# Mutations in a minibinder against thiamine-phosphate synthase

The starting design, a 71-residue helical minibinder, sat with its first two helices against helices and adjoining loops of thiamine-phosphate synthase from Gammaproteobacteria.

Target sequence: MKLRGLYAITDSQLLDGGRLLPYVEAALKGGARLLQYRDKSTDASRRLREAEALRELCARYGATLLINDDAELAARLGVSVHLGQTDGSLAAARALLGRDAVIGGTCHASLDLAEQAIAEGASYVAFGRFFNSQTKPGAPAASVELLEQAKARFNVPRVAIGGVTLDNAPELIARGADMIAVIHALFAADSPAEVEQRARAFSQLFETR

Starting design: SPLSPREAASRASIRERAEPLIAKLARGPEQLTPAEVAAFRMMFRRLLGPEVSPDGLTLQEMAALMRRRFQ

Here is the predicted structure of the unmutated complex.
Amino acid sequence: MKLRGLYAITDSQLLDGGRLLPYVEAALKGGARLLQYRDKSTDASRRLREAEALRELCARYGATLLINDDAELAARLGVSVHLGQTDGSLAAARALLGRDAVIGGTCHASLDLAEQAIAEGASYVAFGRFFNSQTKPGAPAASVELLEQAKARFNVPRVAIGGVTLDNAPELIARGADMIAVIHALFAADSPAEVEQRARAFSQLFETR
Amino acid sequence: SPLSPREAASRASIRERAEPLIAKLARGPEQLTPAEVAAFRMMFRRLLGPEVSPDGLTLQEMAALMRRRFQ
């Protein structure tokens, strides 16, 4: 059982003002198994410094660090990567990062994209958006049947992402999600203690059979 | 060099993965798939950047520069 549990994703606005490391450490203490460093800025030196600090932190907790979008930064740090449909080739990332790196692919609501991602060397496939946020409702909604279909068809772990909360995560897990990817419901918090509490609640969803 | 042990290990690992691509390139650039070309360019930037840009270089020129660096 390798890729299963809470998959925390950073957001630079939620984690500004010195919150990044304390909030991520809290998520890891609460049981997060994967952490994606997601920063959309163009400040390469800051991104490197933050990713280096997160690598050290994730190593202390035995969690997997993934870099969003940037296979070259992942290669520099000797860590893993998650790529969207416009972020370059999964096959190129596999060739660059080697056999053992965790490589994730965004598959939206498409089993065909998941099949392609697996053929190109993805370690897991990510489906979403399952639930709309109030600010950007235009993306295609994934249905929970997609998770069952993917589980029946493929051997790789499945990540469910997009509007995931403590209330809706149990159904996603029951229908076949191996991981639940969370940004706002985890990190939009007033303190590290609150982040840890939320991370524990999410992580405990995977402890039931 | 002032590289951390972890950074040095990462670079050595990338060097090992670059070697078979360099060997393919000795027979011609068409020996690499498009994914291998993209990976090779990233390997070049990782191993020789920021000192040497891949812009304006052929794949075979990149391979030659990498081989000199591996010496």
């Amino acid at each position: 059982m390798k890729l299963r549990g809470l998959y925390a994703i950073t957001d630079s606005q939620l984690l500004d003002g010195g919150r990044l490391l304390p909030y991520v450490e809290a998520a890891l203490k609460g049981g997060a198994r994967l952490l994606q460093y997601r920063d959309k800025s163009t400040d390469a030196s800051r991104r490197l410094r933050e990713a280096e600090a997160l690598r050290e932190l994730c190593a202390r907790y035995g969690a997997t660090l993934l870099i969003n979008d940037d296979a070259e930064l992942a290669a520099r740090l000797g860590v893993s990567v998650h790529l969207g449909q416009t972020d370059g080739s999964l096959a190129a990332a596999r060739a660059l990062l080697g056999r053992d790196a965790v490589i994730g692919g965004t598959c939206h609501a498409s089993l065909d994209l998941a099949e392609q991602a697996i053929a190109e060397g993805a370690s897991y496939v990510a489906f979403g958006r399952f639930f709309n946020s109030q600010t950007k409702p235009g993306a295609p909604a994934a249905s929970v049947e997609l998770l069952e279909q993917a589980k029946a068809r493929f051997n790789v772990p499945r990540v469910a992402i997009g509007g995931v909360t403590l209330d809706n995560a149990p159904e996603l897990i029951a229908r076949g999600a191996d991981m639940i990817a969370v940004i706002h419901a985890l990190f939009a918090a007033d303190s590290p203690a609150e982040v840890e509490q939320r991370a524990r609640a999410f992580s405990q969803l995977f402890e039931t059979r | 060099s002032p590289l951390s042990p972890r950074e040095a290990a990462s670079r050595a690992s990338i060097r090992e993965r670059a070697e078979p691509l360099i060997a393919k390139l000795a027979r011609g650039p068409e020996q690499l798939t498009p994914a291998e070309v993209a990976a090779f360019r990233m390997m070049f930037r990782r191993l020789l950047g920021p000192e040497v840009s891949p812009d304006g270089l052929t794949l075979q020129e990149m391979a030659a520069l990498m081989r000199r660096r591996f010496q």

Binder helix 1 stretched from target R55 past A75 to the loop at G98, while helix 2 lay against target E72, R76 and the segment from A91 to L96. All structures and binding effects here were computed and remain to be tested by experiment. Each variant was built on, and compared with, the best design up to that point, called the template.

## R17→F

Binder R17, in helix 1, hydrogen-bonded to the backbone of target L96 and lay against L96, L97 and G98. With R17→F, affinity was predicted to fall sharply. The variant could not be placed reliably on the target, perhaps because a phenyl ring cannot donate that hydrogen bond.

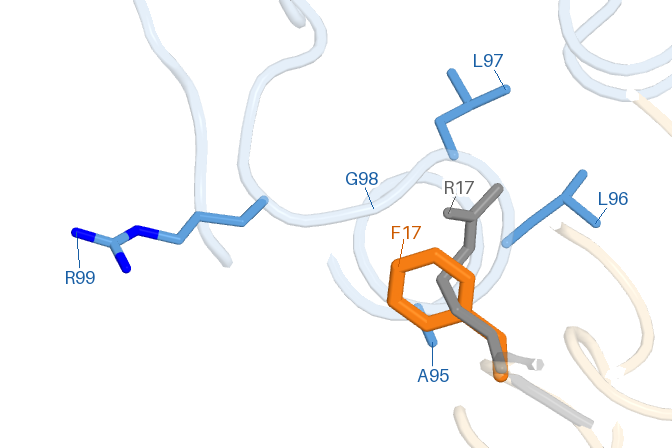
R17→F overlaid on the template pose, with the old side chain gray, the new one orange and target residues A95 to R99 blue. Throughout, dashed lines are the polar contacts of just the one model drawn; the discussion ignores those that don't recur across predictions.

## M42→V

In helix 2, binder M42 rested against target E72, A92 and L96. M42→V was likely highly detrimental to binding relative to the template. No dependable pose emerged. The short, branched valine may have been unable to span the surface that methionine covered.

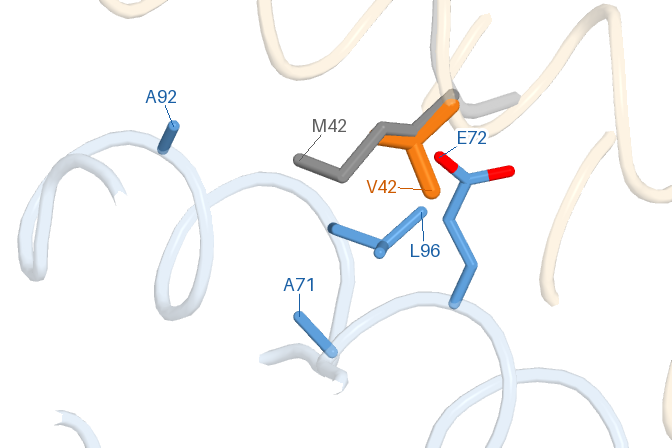
M42→V on the template pose, near target A71, E72, A92 and L96.

## E7→A

Binder E7, in helix 1, formed a salt bridge with target R76. E7→A was predicted to make the design a much looser binder. Its placement was uncertain, but removing the carboxylate plausibly left target R76 without a countercharge close to the binder's own R46.

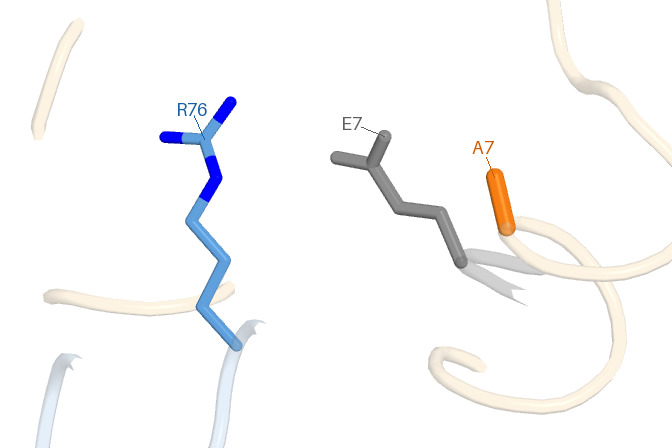
E7→A on the template pose, beside target R76.

## A39→W

Binder A39, in helix 2, contacted target A92, A95 and L96. According to the model, A39→W likely diminished binding greatly. The complex had no well-defined arrangement. Alanine lets helices approach closely, and the bulky indole probably did not fit between them.

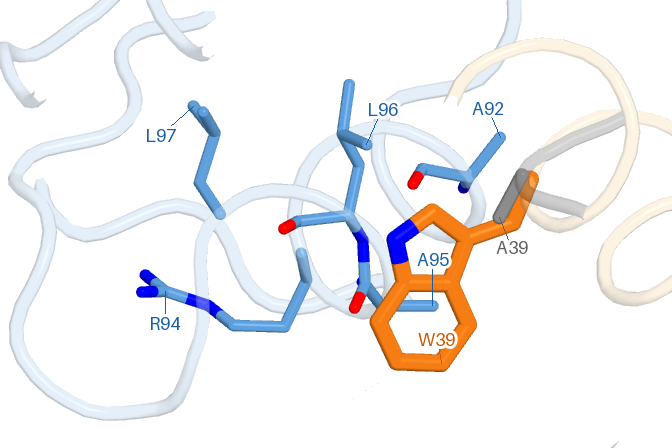
A39→W on the template pose, facing target A92, A95 and L96.

## A38→L

Binder A38, in helix 2, only grazed target A92. Once the binder carried A38→L, its computed affinity dropped steeply. No reliable pose was found, and the slight original contact did not explain so large a loss.

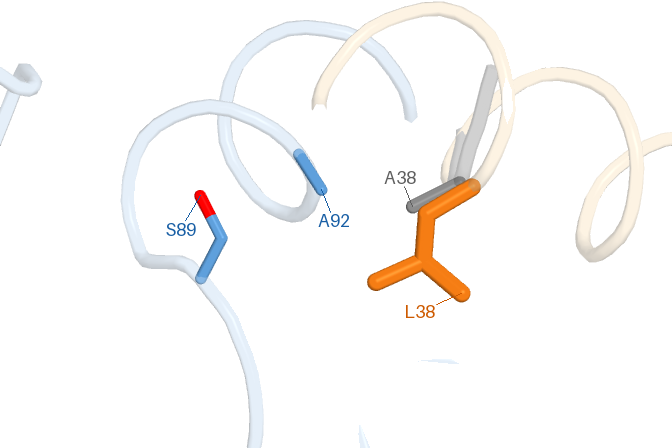
A38→L on the template pose, near target S89 and A92.

## R45→I

Binder R45, in helix 2, made a salt bridge with target E72. R45→I was predicted to be very harmful to binding. The new contacts could not be assigned, although isoleucine has no charge to offer an acidic partner, so loss of the ion pair was a likely cause.

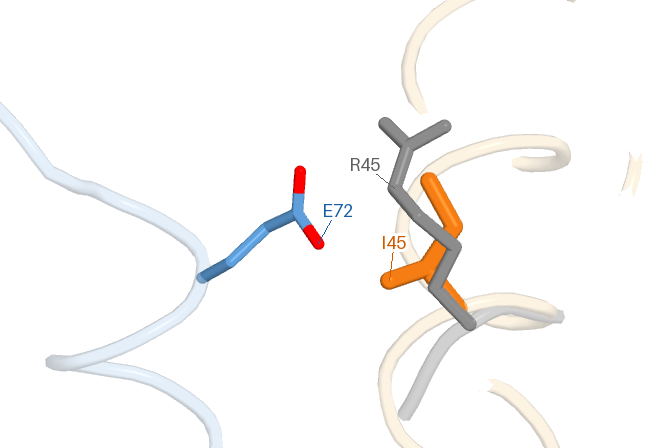
R45→I on the template pose, opposite target E72.

## R6→W

Binder R6, in helix 1, lay against target R55, bringing like charges together. R6→W likely made the binder far looser than the template. The model settled on no clear binding mode. Any relief of repulsion was apparently outweighed, possibly because a rigid ring suited this charged patch less than a flexible, polar chain.

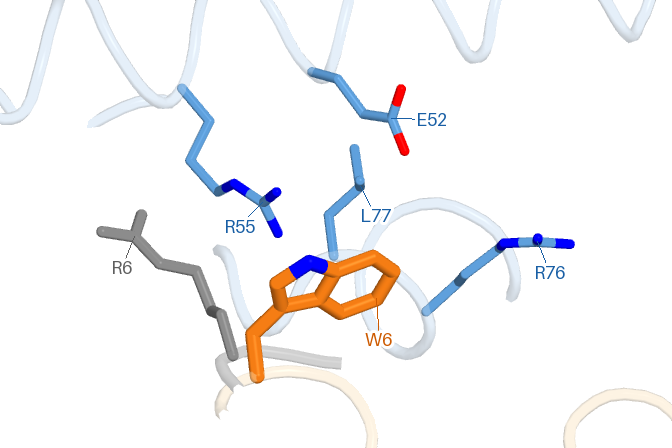
R6→W on the template pose, among target E52, R55, R76 and L77.

## R17→Y

Tyrosine replaced binder R17, which hydrogen-bonded to the target L96 backbone and touched L96 through G98. The model indicated that R17→Y greatly weakened binding. It gave no trustworthy pose. Tyrosine can donate a hydrogen bond, but its stiff ring probably could not reproduce arginine's geometry. The starting design remained the template.

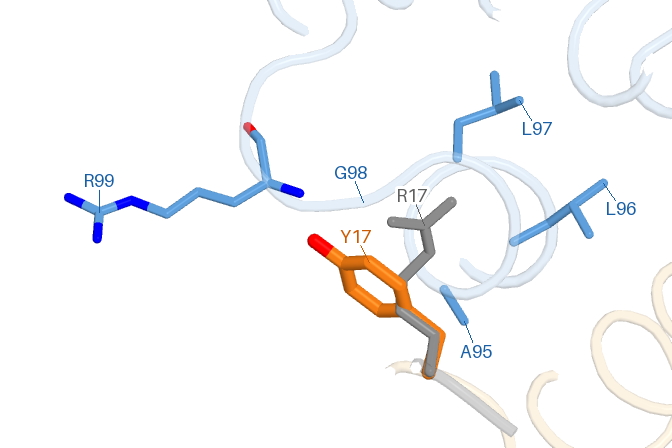
R17→Y on the template pose, alongside target A95 to R99.

## S10→I + M66→F

Binder S10, in helix 1, hydrogen-bonded to the backbone of target A75, whereas M66, in helix 3, had no consistent target contact. With S10→I + M66→F, affinity was predicted to rise substantially, and this variant became the template.

Binder I10 packed against target L77 and G78, and F66 still made no lasting contact with the target. Nonpolar packing may have been worth more than the serine hydrogen bond, but F66 could have acted through the binder's fold, and neither mutation was tested alone.

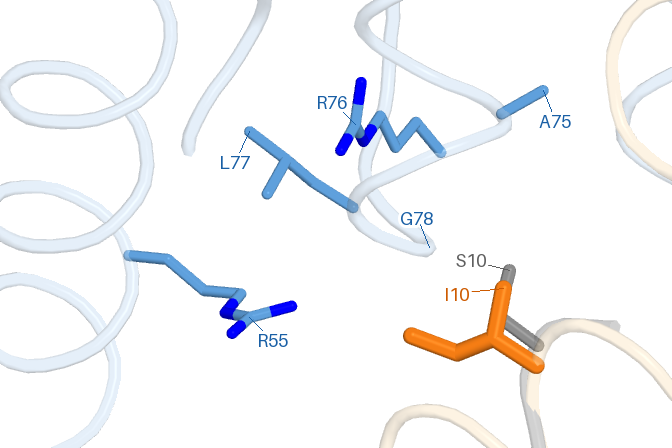
S10→I with target R55 and A75 to G78.

## R17→K + M42→I

In the new template, binder R17 hydrogen-bonded to the target L96 backbone and touched L97 and G98, while binder M42 met target E72, A92 and L96. R17→K + M42→I was likely strongly detrimental to binding. The variant had no convincing pose. Keeping a positive charge at one site and a hydrophobic group at the other seemed insufficient, although the loss could not be assigned to either mutation.

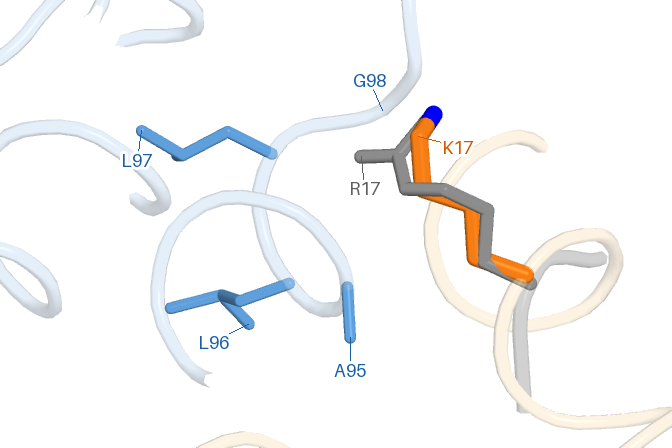
R17→K on the template pose, next to target A95 to G98.

## M42→H + R45→N

Binder M42 covered target E72, A92 and L96, and binder R45 paired with that same glutamate. Together, M42→H + R45→N made for a much looser binder in the prediction. Its position on the target was unresolved. A polar ring on a largely nonpolar patch, the missing salt bridge, or both could have been responsible.

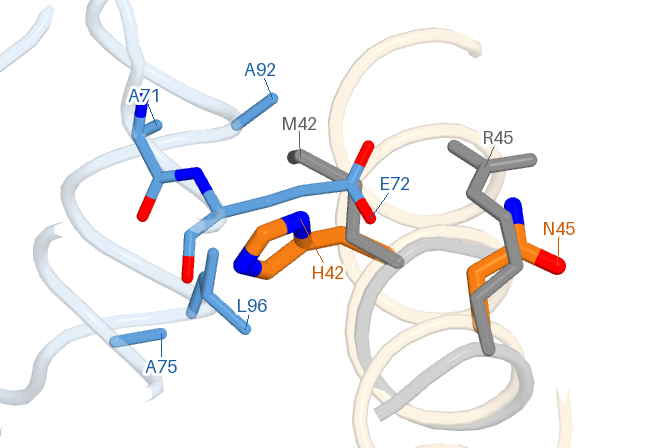
M42→H + R45→N on the template pose, around target E72, A92 and L96.

## R17→Y with I10 and F66 present

R17→Y was repeated on the current template, again replacing the arginine that engaged the target L96 backbone, L97 and G98. By the model's estimate, it reduced binding severely.

The binder shifted, placing Y17 against target A91, A92 and A95. Binder M43 gained contacts with target A92 and A95, and binder R46 with target L96, but binder R6 left target R55 and binder I10 left target L77. This suggested that R17 helped hold helix 1 in register.

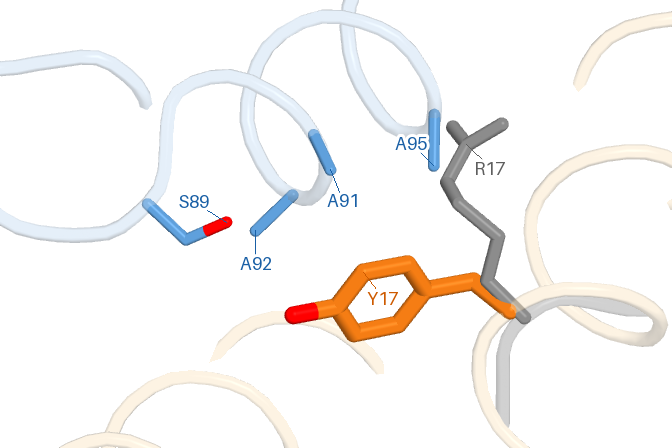
R17→Y near target S89, A91, A92 and A95, with the template binder overlaid on the new pose.

## A38→E

Glutamate replaced binder A38, which had only marginal contact with target A92. With A38→E in the binder, predicted affinity rose, and the mutation was carried forward. Binder E38 packed against target A92 and hydrogen-bonded to the backbone of S89. Loops often leave backbone amides exposed, and a carboxylate able to reach one probably added an anchor.

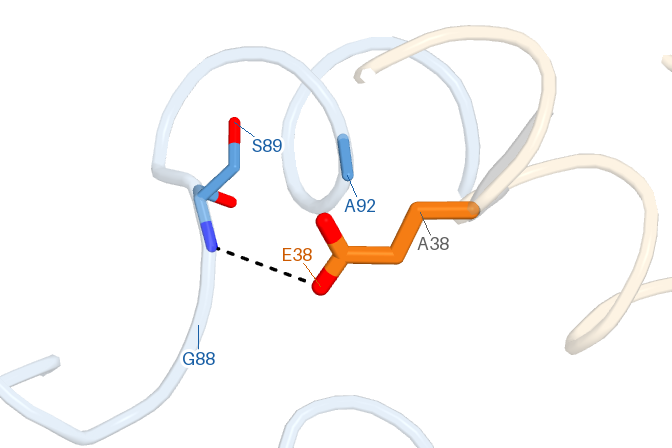
A38→E with target G88, S89 and A92.

## E38→M

Binder E38 now linked to the target S89 backbone and leaned on A92. Relative to this template, E38→M was likely detrimental to binding. Binder M38 touched target S89 and A92 but made no hydrogen bond. Together with the leucine result, this suggested that the site rewarded a polar acceptor more than nonpolar bulk, and E38 was retained.

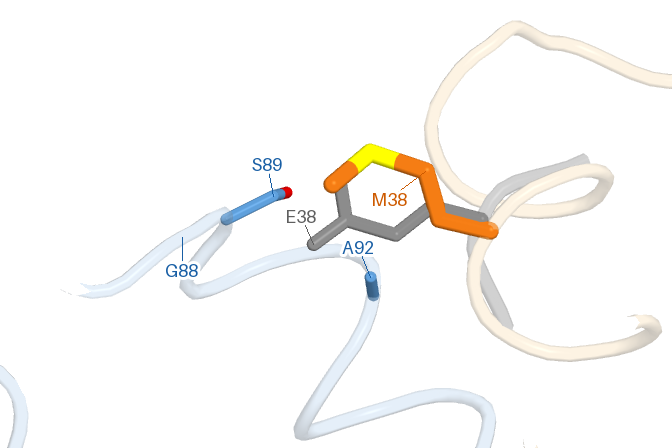
E38→M beside target G88, S89 and A92.

## A35→L + R46→F

In helix 2, binder A35 contacted target A91 and A92, and binder R46 lay against the like-charged target R76. A35→L + R46→F was predicted to give a far looser binder.

Binder L35 kept only target A91, while F46 met target A75, R76 and L96. Helix 1 also changed partners. Its R6 traded a salt bridge with target E56, present in the template, for a hydrogen bond to the L77 backbone. Binder I14 moved from target A75 to L96, and binder R17 lost target L97 while gaining a hydrogen bond to the A95 backbone. Either mutation may have disturbed how the helices were seated.

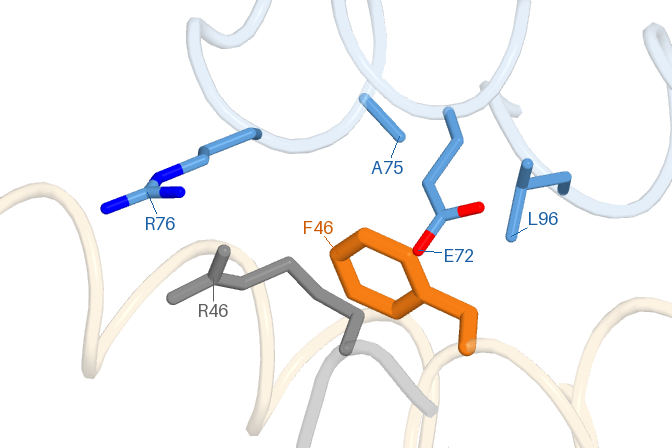
R46→F among target E72, A75, R76 and L96.

## R17→A

Binder R17, with its hydrogen bond to the target L96 backbone and its packing against L97 and G98, was shortened to alanine. In the model, R17→A greatly diminished binding.

Binder A17 merely brushed target A95. Although binder R46 gained a hydrogen bond to the target R76 backbone, binder I14, E38 and M42 lost their interactions with target A75, S89 and A92, respectively. Arginine at position 17 therefore appeared to support contacts on both helices.

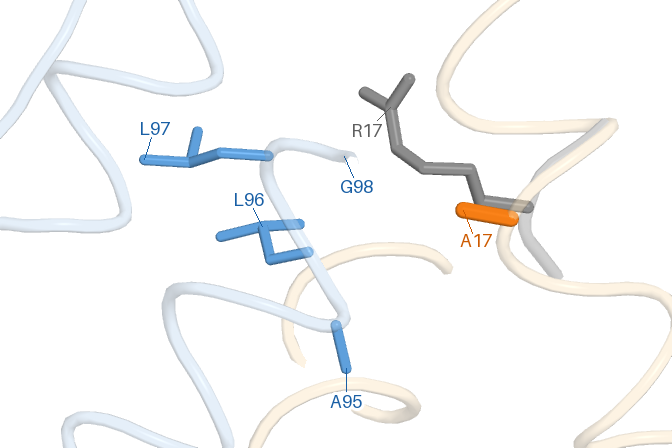
R17→A with target A95, L96, L97 and G98.

## R6→W + R46→S

Binder R6 lay against target R55 and formed a salt bridge with E56, while binder R46 rested on target R76. With R6→W + R46→S, affinity was expected to fall. Binder W6 still touched target R55 but lacked the salt bridge, and S46 scarcely reached target E72 and A75. The lost ion pair and packing may together have cost more than was gained by removing the like-charge contacts.

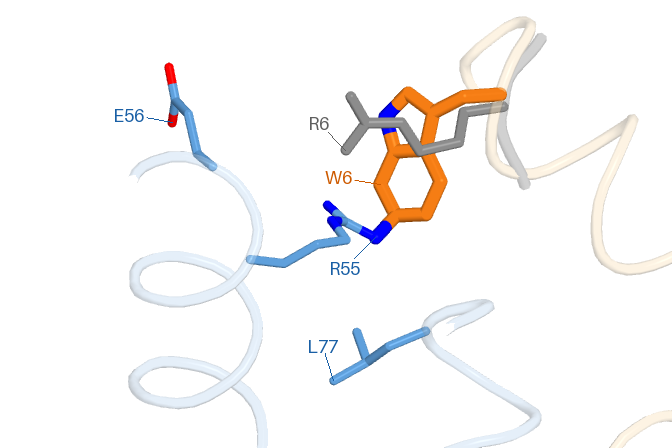
R6→W with target R55, E56 and L77.

## S10→I + A38→E + M66→F

The best design carried S10→I + A38→E + M66→F. It was predicted to bind far better than the starting design, and its interface was modelled with confidence.

Final design: SPLSPREAAIRASIRERAEPLIAKLARGPEQLTPAEVEAFRMMFRRLLGPEVSPDGLTLQEMAALFRRRFQ

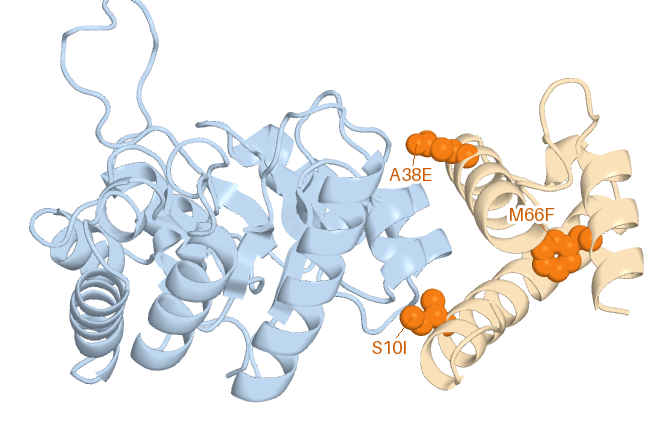
The final complex, with the target pale blue, the binder pale orange and binder I10, E38 and F66 as orange spheres.

For this target, the predictions favored a nonpolar center over target A75, A92 and L96, supplied by binder I14, M42 and M43, with small alanines at 35 and 39. Polar anchors surrounded it: binder R17 reached the target L96 backbone, binder E38 the target S89 backbone, and binder R45 and R6 the target acids E72 and E56. Isoleucine at binder position 10, against target L77 and G78, was also favored, though it was introduced only together with F66.

The predictions argued against replacing binder R17, shortening M42 to valine, putting a bulky ring at 39, or using hydrophobic side chains at 6, 38 or 45. Removing binder E7 was costly in the starting design, although in the final one it lay near target E52 and no longer bridged to R76. Like-charge proximity alone was a poor reason to mutate, since every variant that removed binder R6 or R46 had weaker predicted binding.